Target, the ribonuclease VapC from Bacteroidota: MICLDTSVFIDYFRKKNKERTLLFQLADQRKTFLTTSITKFEVLRGATKAQQFFWETIFGRIEVLPFDDESANIAADIFQKLKSQNKLIGIPDLLIASVAIQHQLPLATLNTREFEKVNDLKLYSN

Starting binder, a nanobody: QVQLVESGGGLVQAGGSLRLSCAASGSISNIIIMGWYRQAPGKQRELVAAIGITVGTLYADSVKGRFTLSRDNAKNTVYLQMNSLKPEDTAVYYCNVISFLEYWGQGTQVTVSS

The predicted pose of the binder on its target:
């Protein structure tokens, strides 16, 4: 099972040739996906009415993991570690990482430079 | 691959009705959204109505209450019932099907005379 971050969905949406997207390649390999409620928020907040309909149809087919109390504890721990190292990342990425770590899931992302700073996070390599 | 066959367009008087159909064939098991867009001369293509497998039906505000989208799952066919037609509904109507790829019909002309 692979957790998808926001960049994977945006890449799919923006490219004309969907066959060249990471999302398509993972689906073509018959990988099982899930995502986080943070990613769902990020995708929907900028969507037009038609785009929101498309995304909600997609999110009805894949599991969306909640950000919960355990995620918050993990997120706080990651934040303190990165702050002490002067390597802070954006808050949405931090929250996404916390959910992936909580469930022991590899994260698929196109934003590897930010997420590789989180030591406890496994990045999916294609 | 998905092939789309559209039918039902034509010329109609204002206040009249038309029913468009779009039948999908080929690799249809992964279809998640079916619907209609339209494009009037000199305007951008706009959504008219769409139906998703995990959500209901979305209508453009300009057609709510006048148009009804329905789906026959056994035939993989979507129908657009267009009632109380107005001259501003004049456009080429395109069937749109989304699986992992996006597919478009050839378009069918709807002309509403006043």
């Amino acid at each position: 099972m692979i957790c998808l971050d926001t960049s994977v969905f945006i890449d799919y949406f923006r490219k004309k040739n969907k066959e060249r997207t990471l999302l398509f390649q993972l689906a073509d390999q018959r990988k099982t996906f899930l995502t986080t409620s943070i990613t769902k928020f990020e995708v929907l907040r900028g969507a037009t009415k038609a785009q929101q309909f498309f995304w909600e149809t997609i999110f009805g087919r894949i599991e969306v993991l909640p950000f919960d109390d355990e995620s918050a504890n993990i997120a706080a721990d990651i934040f303190q570690k990165l702050k002490s190292q002067n390597k802070l990342i954006g808050i949405p990425d931090l929250l996404i990482a916390s959910v992936a770590i909580q469930h022991q899931l590899p994260l698929a992302t196109l934003n590897t430079r930010e997420f590789e700073k989180v030591n406890d996070l496994k990045l999916y390599s294609n | 691959q998905v092939q789309l066959v559209e039918s039902g367009g034509g010329l109609v008087q204002a206040g009249g009705s038309l029913r468009l159909s779009c039948a999908a064939s080929g690799s249809i098991s992964n279809i998640i959204i079916m619907g209609w867009y339209r494009q009037a001369p000199g305007k951008q293509r706009e959504l008219v109505a769409a139906i998703g497998i995990t959500v209901g039906t979305l209508y453009a505000d300009s057609v709510k209450g006048r148009f009804t989208l329905s789906r026959d799952n056994a035939k993989n066919t979507v129908y657009l019932q267009m009632n109380s037609l107005k001259p501003e509904d004049t456009a080429v109507y395109y069937c749109n099907v989304i699986s992992f790829l996006e597919y478009w019909g050839q378009g069918t002309q709807v002309t509403v005379s006043s």

The site is mostly helical. It combines the target's aromatic Tyr12, Phe24, Phe53 and Phe54 with polar residues such as Lys49, Thr57 and Arg61. Numbering is sequential along each chain, not by an antibody scheme.

Every structure and effect on binding here is computed, not measured. Each trial makes swaps in the baseline, the best design so far.

## Trial 1

How would you describe the impact of I32W+S99I on binding?

Prediction: Negative, most likely. The binder's Ile32 rests against target Ile58 and Arg61, while its Ser99 grazes target Tyr12. The larger replacements may crowd the interface, but no reliable pose emerges to check this.

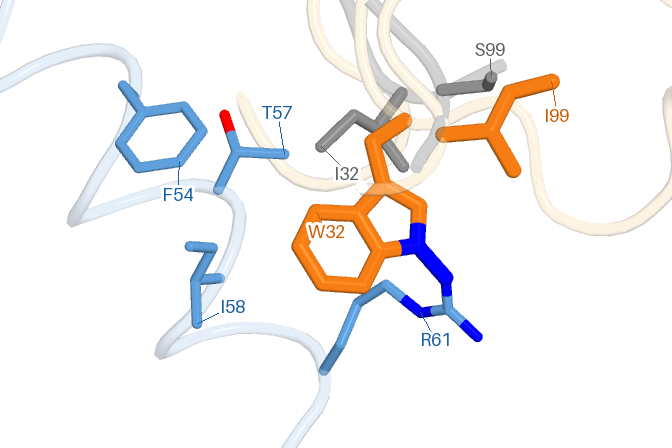
I32W+S99I near target Ile58 and Arg61, with old side chains gray, new ones orange and target residues blue. Dashes in these pictures mark polar contacts in a single prediction; the text follows the consensus of the predictions, so the two can differ.

## Trial 2

Does L58T+S99Y favour binding or disfavour it?

Prediction: Disfavours it. The binder's Leu58 covers target Lys49 and Phe53, and threonine offers less hydrophobic surface. With the variant's placement uncertain, the tyrosine could equally be responsible.

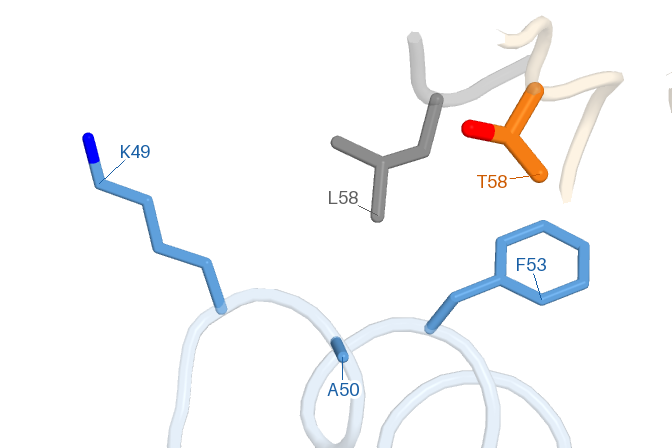
L58T beside target Lys49 and Phe53.

## Trial 3

What happens to binding in the I32T+T54S variant?

Prediction: It likely goes down. The binder's Thr54 hydrogen-bonds to the backbone of target Thr57 and touches Gly60. Serine keeps a hydroxyl, whereas I32T puts a polar group by target Ile58. The model cannot place this variant with confidence.

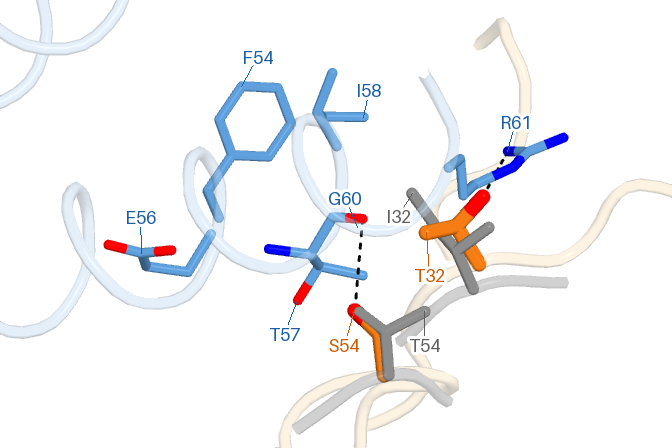
I32T+T54S near target Thr57, Ile58 and Arg61.

## Trial 4

Should I expect I98L+L101E to boost binding?

Prediction: No, expect a decline. In CDR3, Ile98 meets target Phe54, and Leu101 meets target Lys18, Glu19 and Phe24. Glutamate might suit Lys18 poorly enough to leave repulsion from Glu19 dominant, though no dependable pose supports this.

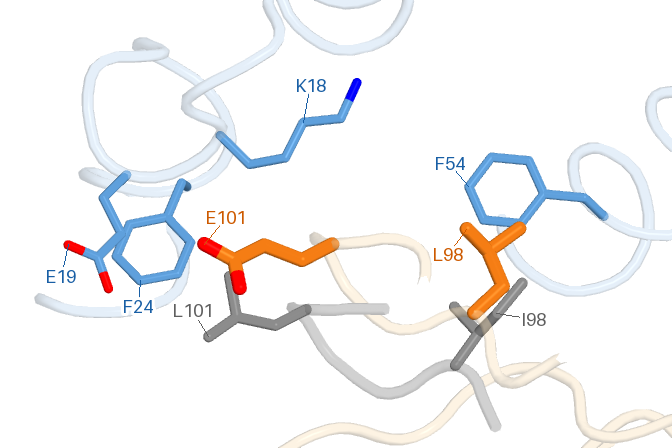
I98L+L101E near target Glu19, Phe24 and Phe54.

## Trial 5

How would you describe the impact of I33A on binding?

Prediction: Negative, most likely. The binder's Ile33 nestles against target Phe53, Phe54 and Thr57. Alanine alone leaves the pose unresolved, suggesting that this hydrophobic packing helps anchor the nanobody.

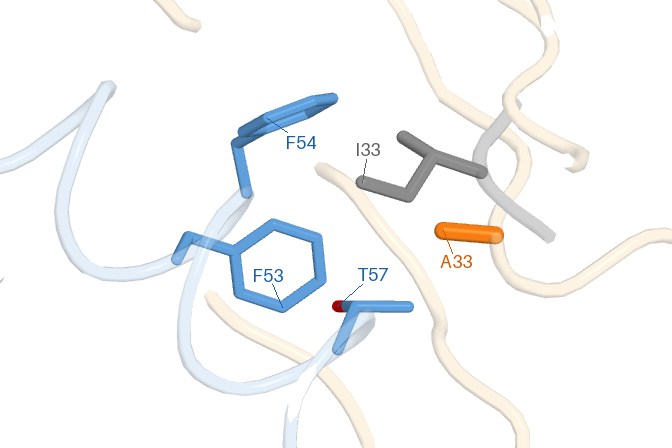
I33A facing target Phe53, Phe54 and Thr57.

## Trial 6

Does I33F+I53F favour binding or disfavour it?

Prediction: Disfavours it. The rings replace the binder's isoleucines at the target's Phe53–Phe54 patch and at Arg61. They may fit badly despite being hydrophobic, but no convincing complex forms.

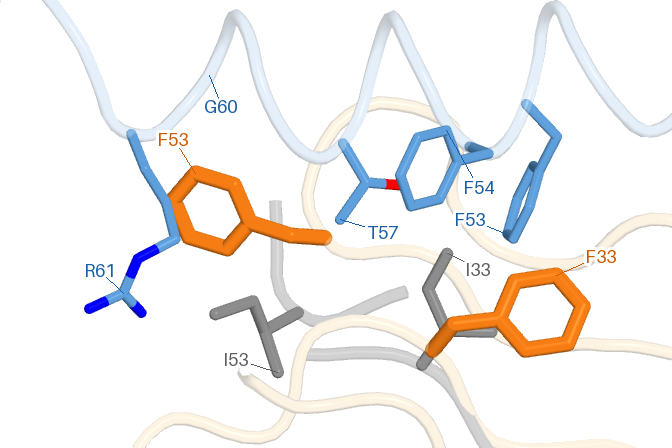
I33F+I53F overlaid on the baseline pose, near target Phe53, Phe54 and Arg61.

## Trial 7

What happens to binding in the T54S+I98F variant?

Prediction: It likely stays put. The binder's Ser54 preserves threonine's contacts, which casts suspicion on I32T in trial 3. Its Phe98 adds target Tyr12 and Ile58 to Phe54. Losses elsewhere, including binder Asp61's salt bridge to target Lys49, may offset that.

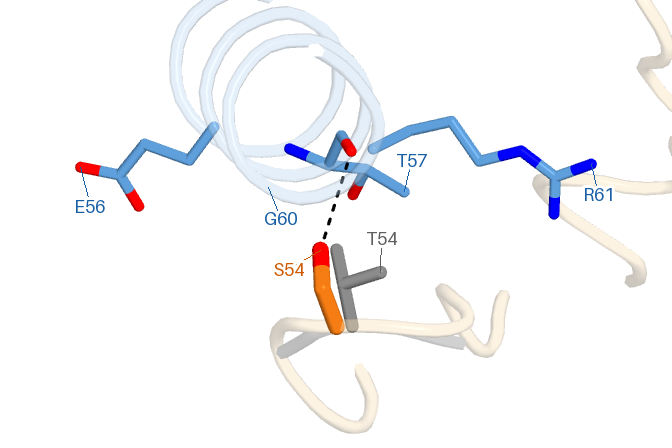
T54S beside target Thr57 and Gly60.

## Trial 8

Should I expect I33Y+L58A to boost binding?

Prediction: No, expect a decline. Both original side chains lean on target Phe53. Tyrosine may crowd that ring while alanine uncovers it, although the modelled arrangement is too uncertain to tell.

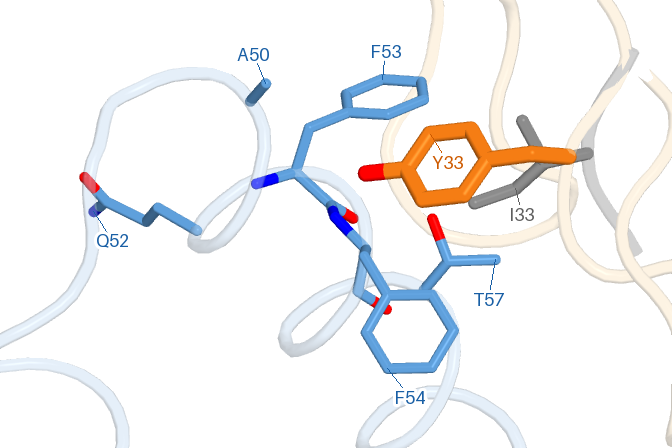
I33Y overlaid on the baseline pose, near target Phe53 and Phe54.

## Trial 9

How would you describe the impact of F100W on binding?

Prediction: Positive, most likely. The binder's Phe100 touches target Phe24 and Ala27. Tryptophan keeps the backbone hydrogen bond to target Tyr12 and spreads across Tyr12, Leu23, Ala27, Phe33 and Ile58. The larger ring system probably fills this hydrophobic hollow better, outweighing lost framework contacts with target Lys49 and Ala50. F100W joins the baseline.

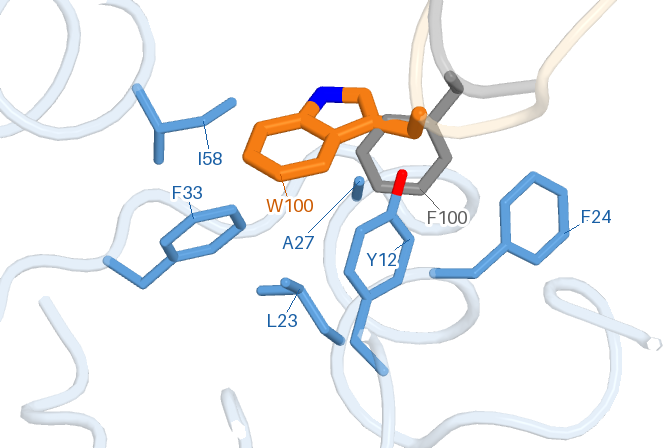
F100W among target Tyr12, Leu23, Phe33 and Ile58.

## Trial 10

Does I33L+A50V favour binding or disfavour it?

Prediction: Disfavours it. The binder's Leu33 still reaches target Phe53, Phe54 and Thr57, and its Val50 still meets Phe53. Binder Ile31 even gains a backbone hydrogen bond to target Arg61, so the contacts leave the decline unexplained.

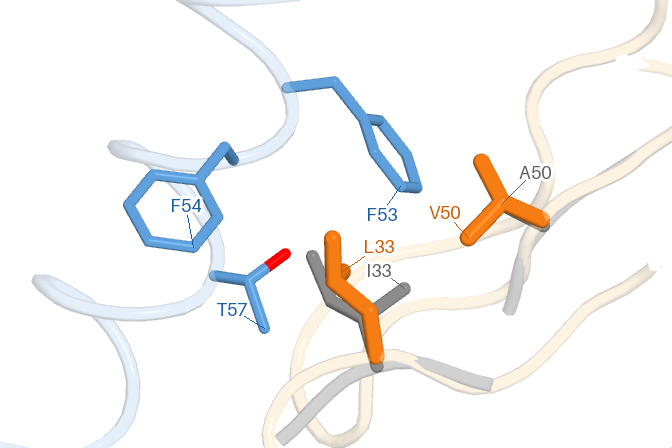
I33L+A50V facing target Phe53, Phe54 and Thr57.

## Trial 11

What happens to binding in the G52P+L101M variant?

Prediction: It likely goes down sharply. The binder's Gly52 skims target Phe53 and Thr57, and rigid proline could distort CDR2 there. Without a trustworthy pose, methionine near target Glu19 and Phe24 remains a suspect too.

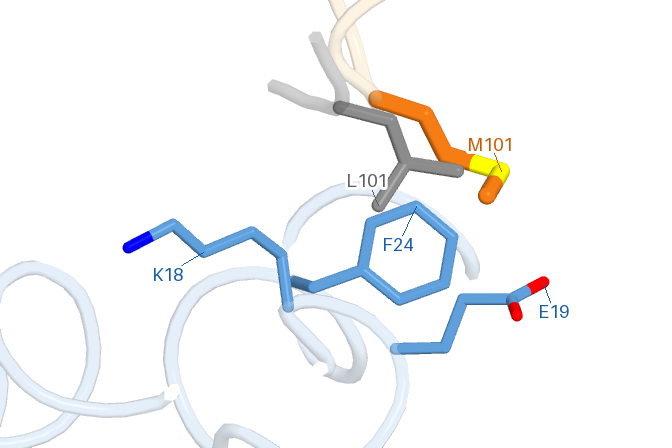
L101M overlaid on the baseline pose, near target Lys18, Glu19 and Phe24.

## Trial 12

Should I expect V55A to boost binding?

Prediction: No, expect no change. Alanine keeps valine's contacts with target Phe53 and Thr57 and gives up Glu56. Valine's touch on that glutamate apparently contributes little.

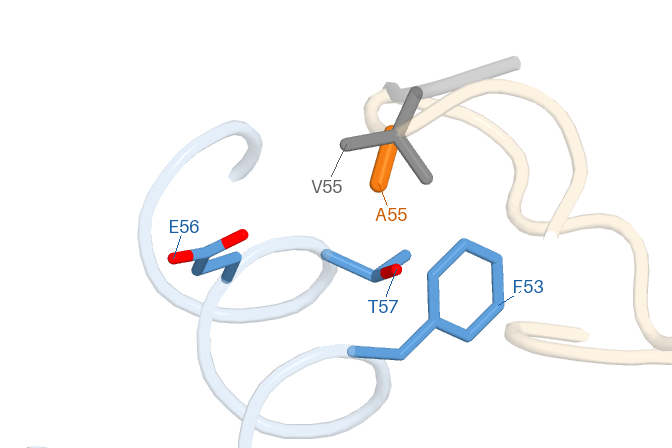
V55A beside target Phe53, Glu56 and Thr57.

## Trial 13

How would you describe the impact of G52S+T54N on binding?

Prediction: Positive, most likely. Where glycine only brushed the target, the binder's Ser52 sits against Phe53 and Thr57 and hydrogen-bonds to the latter. Its Asn54 retains the bond to that threonine's backbone, and the salt bridge to target Lys49 returns. The added polar pairing plausibly helps, though credit cannot be divided. Both swaps enter the baseline.

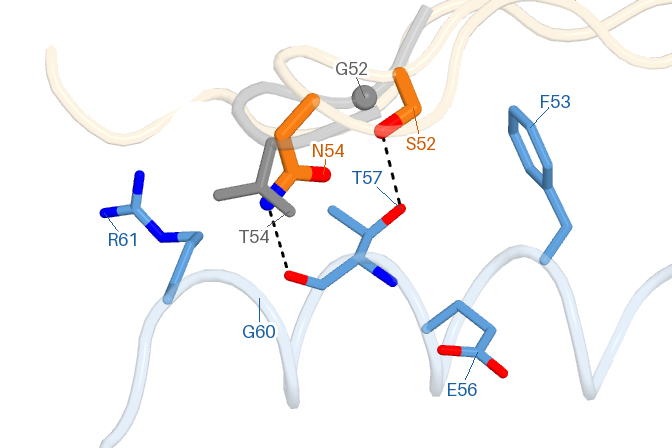
G52S+T54N around target Phe53 and Thr57.

## Trial 14

Does I32L+V55Y favour binding or disfavour it?

Prediction: Favours it. The binder's Tyr55 stays against target Phe53 and Glu56, leaves Thr57, and reaches Gln52 with a hydrogen bond that valine's side chain cannot make. Its Leu32 keeps target Arg61 but releases Thr57 and Ile58, and the Lys49 salt bridge disappears. Tyrosine is a plausible source of the gain, but is not tested alone. Both swaps carry forward.

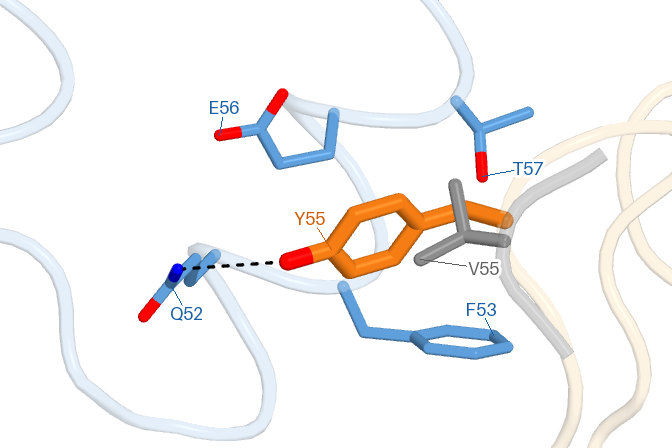
V55Y beside target Gln52, Phe53 and Glu56.

## Trial 15

What happens to binding in the T57I variant?

Prediction: It likely stays put. The binder's residue 57 only grazes target Phe53, whether threonine or isoleucine. Binder Tyr55 loses its bond to target Gln52 at no clear cost, so that bond may not explain the previous gain.

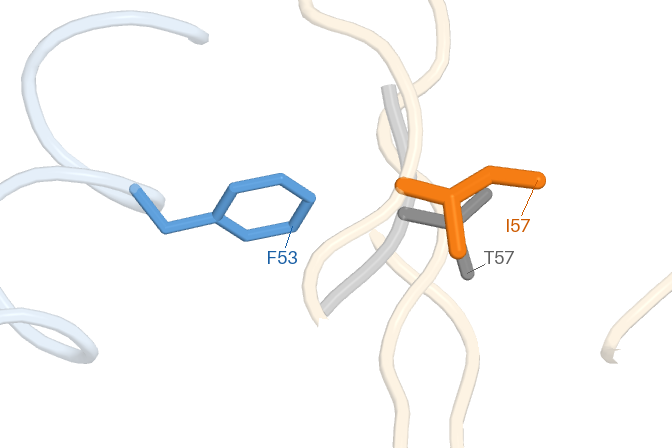
T57I near target Phe53.

## Trial 16

Should I expect I33L+I51L to boost binding?

Prediction: No, expect a steep decline. The binder's Leu33 keeps the same partners, and its residue 51 remains marginal. Elsewhere, binder Ile53, Tyr55 and Trp100 lose target Arg61, Gln52 and Phe24, respectively. Altered branching may shift the loops.

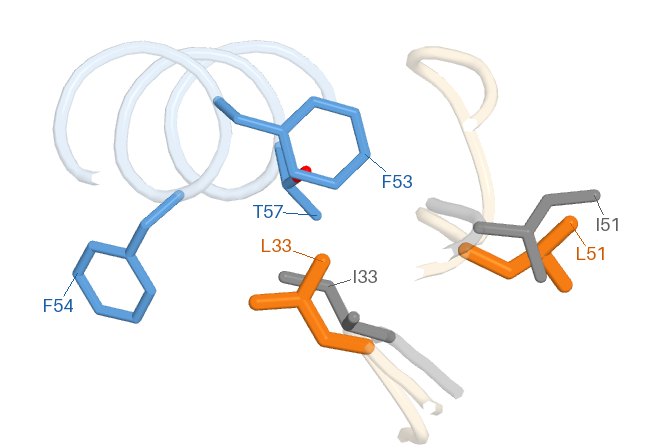
I33L+I51L near target Phe53, Phe54 and Thr57.

## Trial 17

How would you describe the impact of I33D+N54F on binding?

Prediction: Strongly negative, most likely. The nanobody adopts a different pose. Its Asp33 abandons the aromatic patch for a salt bridge with target Arg61. Its Phe54 trades hydrogen bonds to the target's Thr57 and Gly60 backbone for packing around Leu23, Phe33 and Ile58. These new contacts apparently cannot replace the old ones.

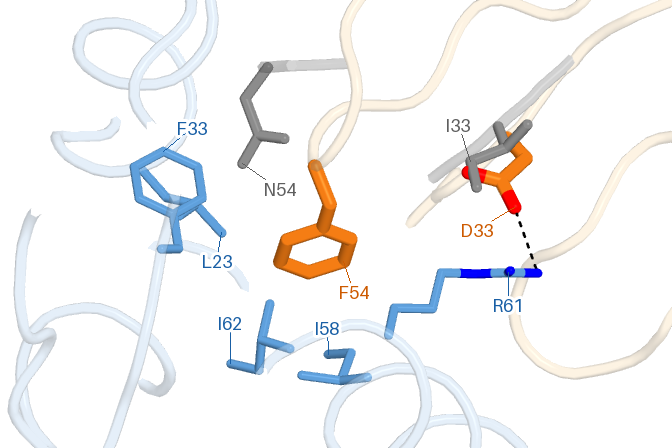
I33D+N54F near target Leu23, Ile58 and Arg61, with the old binder overlaid on the new pose.

## Trial 18

Does N54H favour binding or disfavour it?

Prediction: Disfavours it, heavily. Histidine lies against target Gly60 and Arg61, losing asparagine's bonds to the Thr57 and Gly60 backbone. Binder Asn30 gains a bond to target Arg61, while Tyr55 loses its bond to Gln52. The ring probably cannot approach the backbone as smaller polar side chains do.

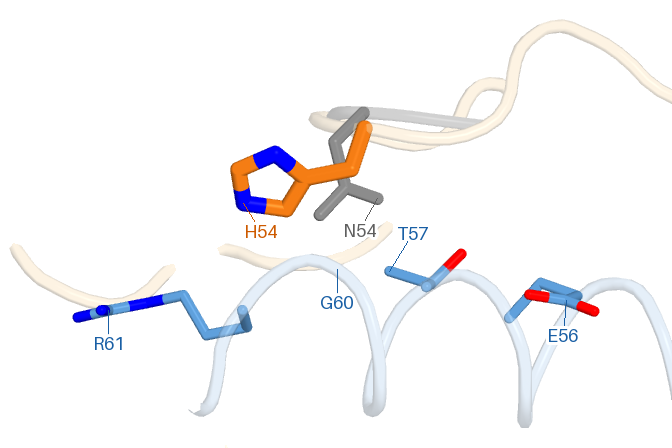
N54H near target Thr57, Gly60 and Arg61.

## The final design

The best design comes from trial 14 and carries I32L+G52S+T54N+V55Y+F100W. It is predicted to bind far better than the start, with moderate confidence in the modelled interface.

Final sequence: QVQLVESGGGLVQAGGSLRLSCAASGSISNILIMGWYRQAPGKQRELVAAISINYGTLYADSVKGRFTLSRDNAKNTVYLQMNSLKPEDTAVYYCNVISWLEYWGQGTQVTVSS

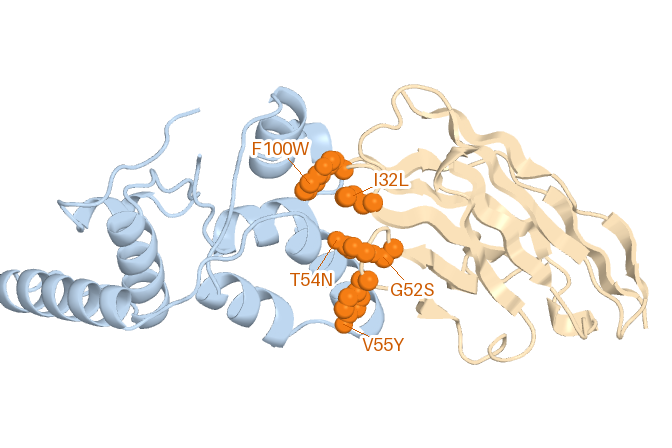
The final complex, with the target pale blue, the binder pale orange and changed side chains as orange spheres.

## What does this target want from a binder?

The predictions favour two hydrophobic anchors on the binder: tryptophan at 100, in the hollow around target Tyr12, Leu23 and Phe33, and isoleucine at 33, against target Phe53 and Phe54. Every variant replacing Ile33 fares worse, although only alanine is tested alone.

Around target Thr57, they favour small hydrogen-bonding side chains, best of all the binder's Ser52 and Asn54 together. Binder Leu32 and Tyr55 also help as a pair, with Leu58, Ile98 and Leu101 supplying further packing. The salt bridge to target Lys49 appears dispensable.

The modelling argues against rings at binder position 54 and shrinking position 33. With less certainty, because the swaps come in pairs, it also discourages charge or rings at 33, proline at 52 and bulk at 99.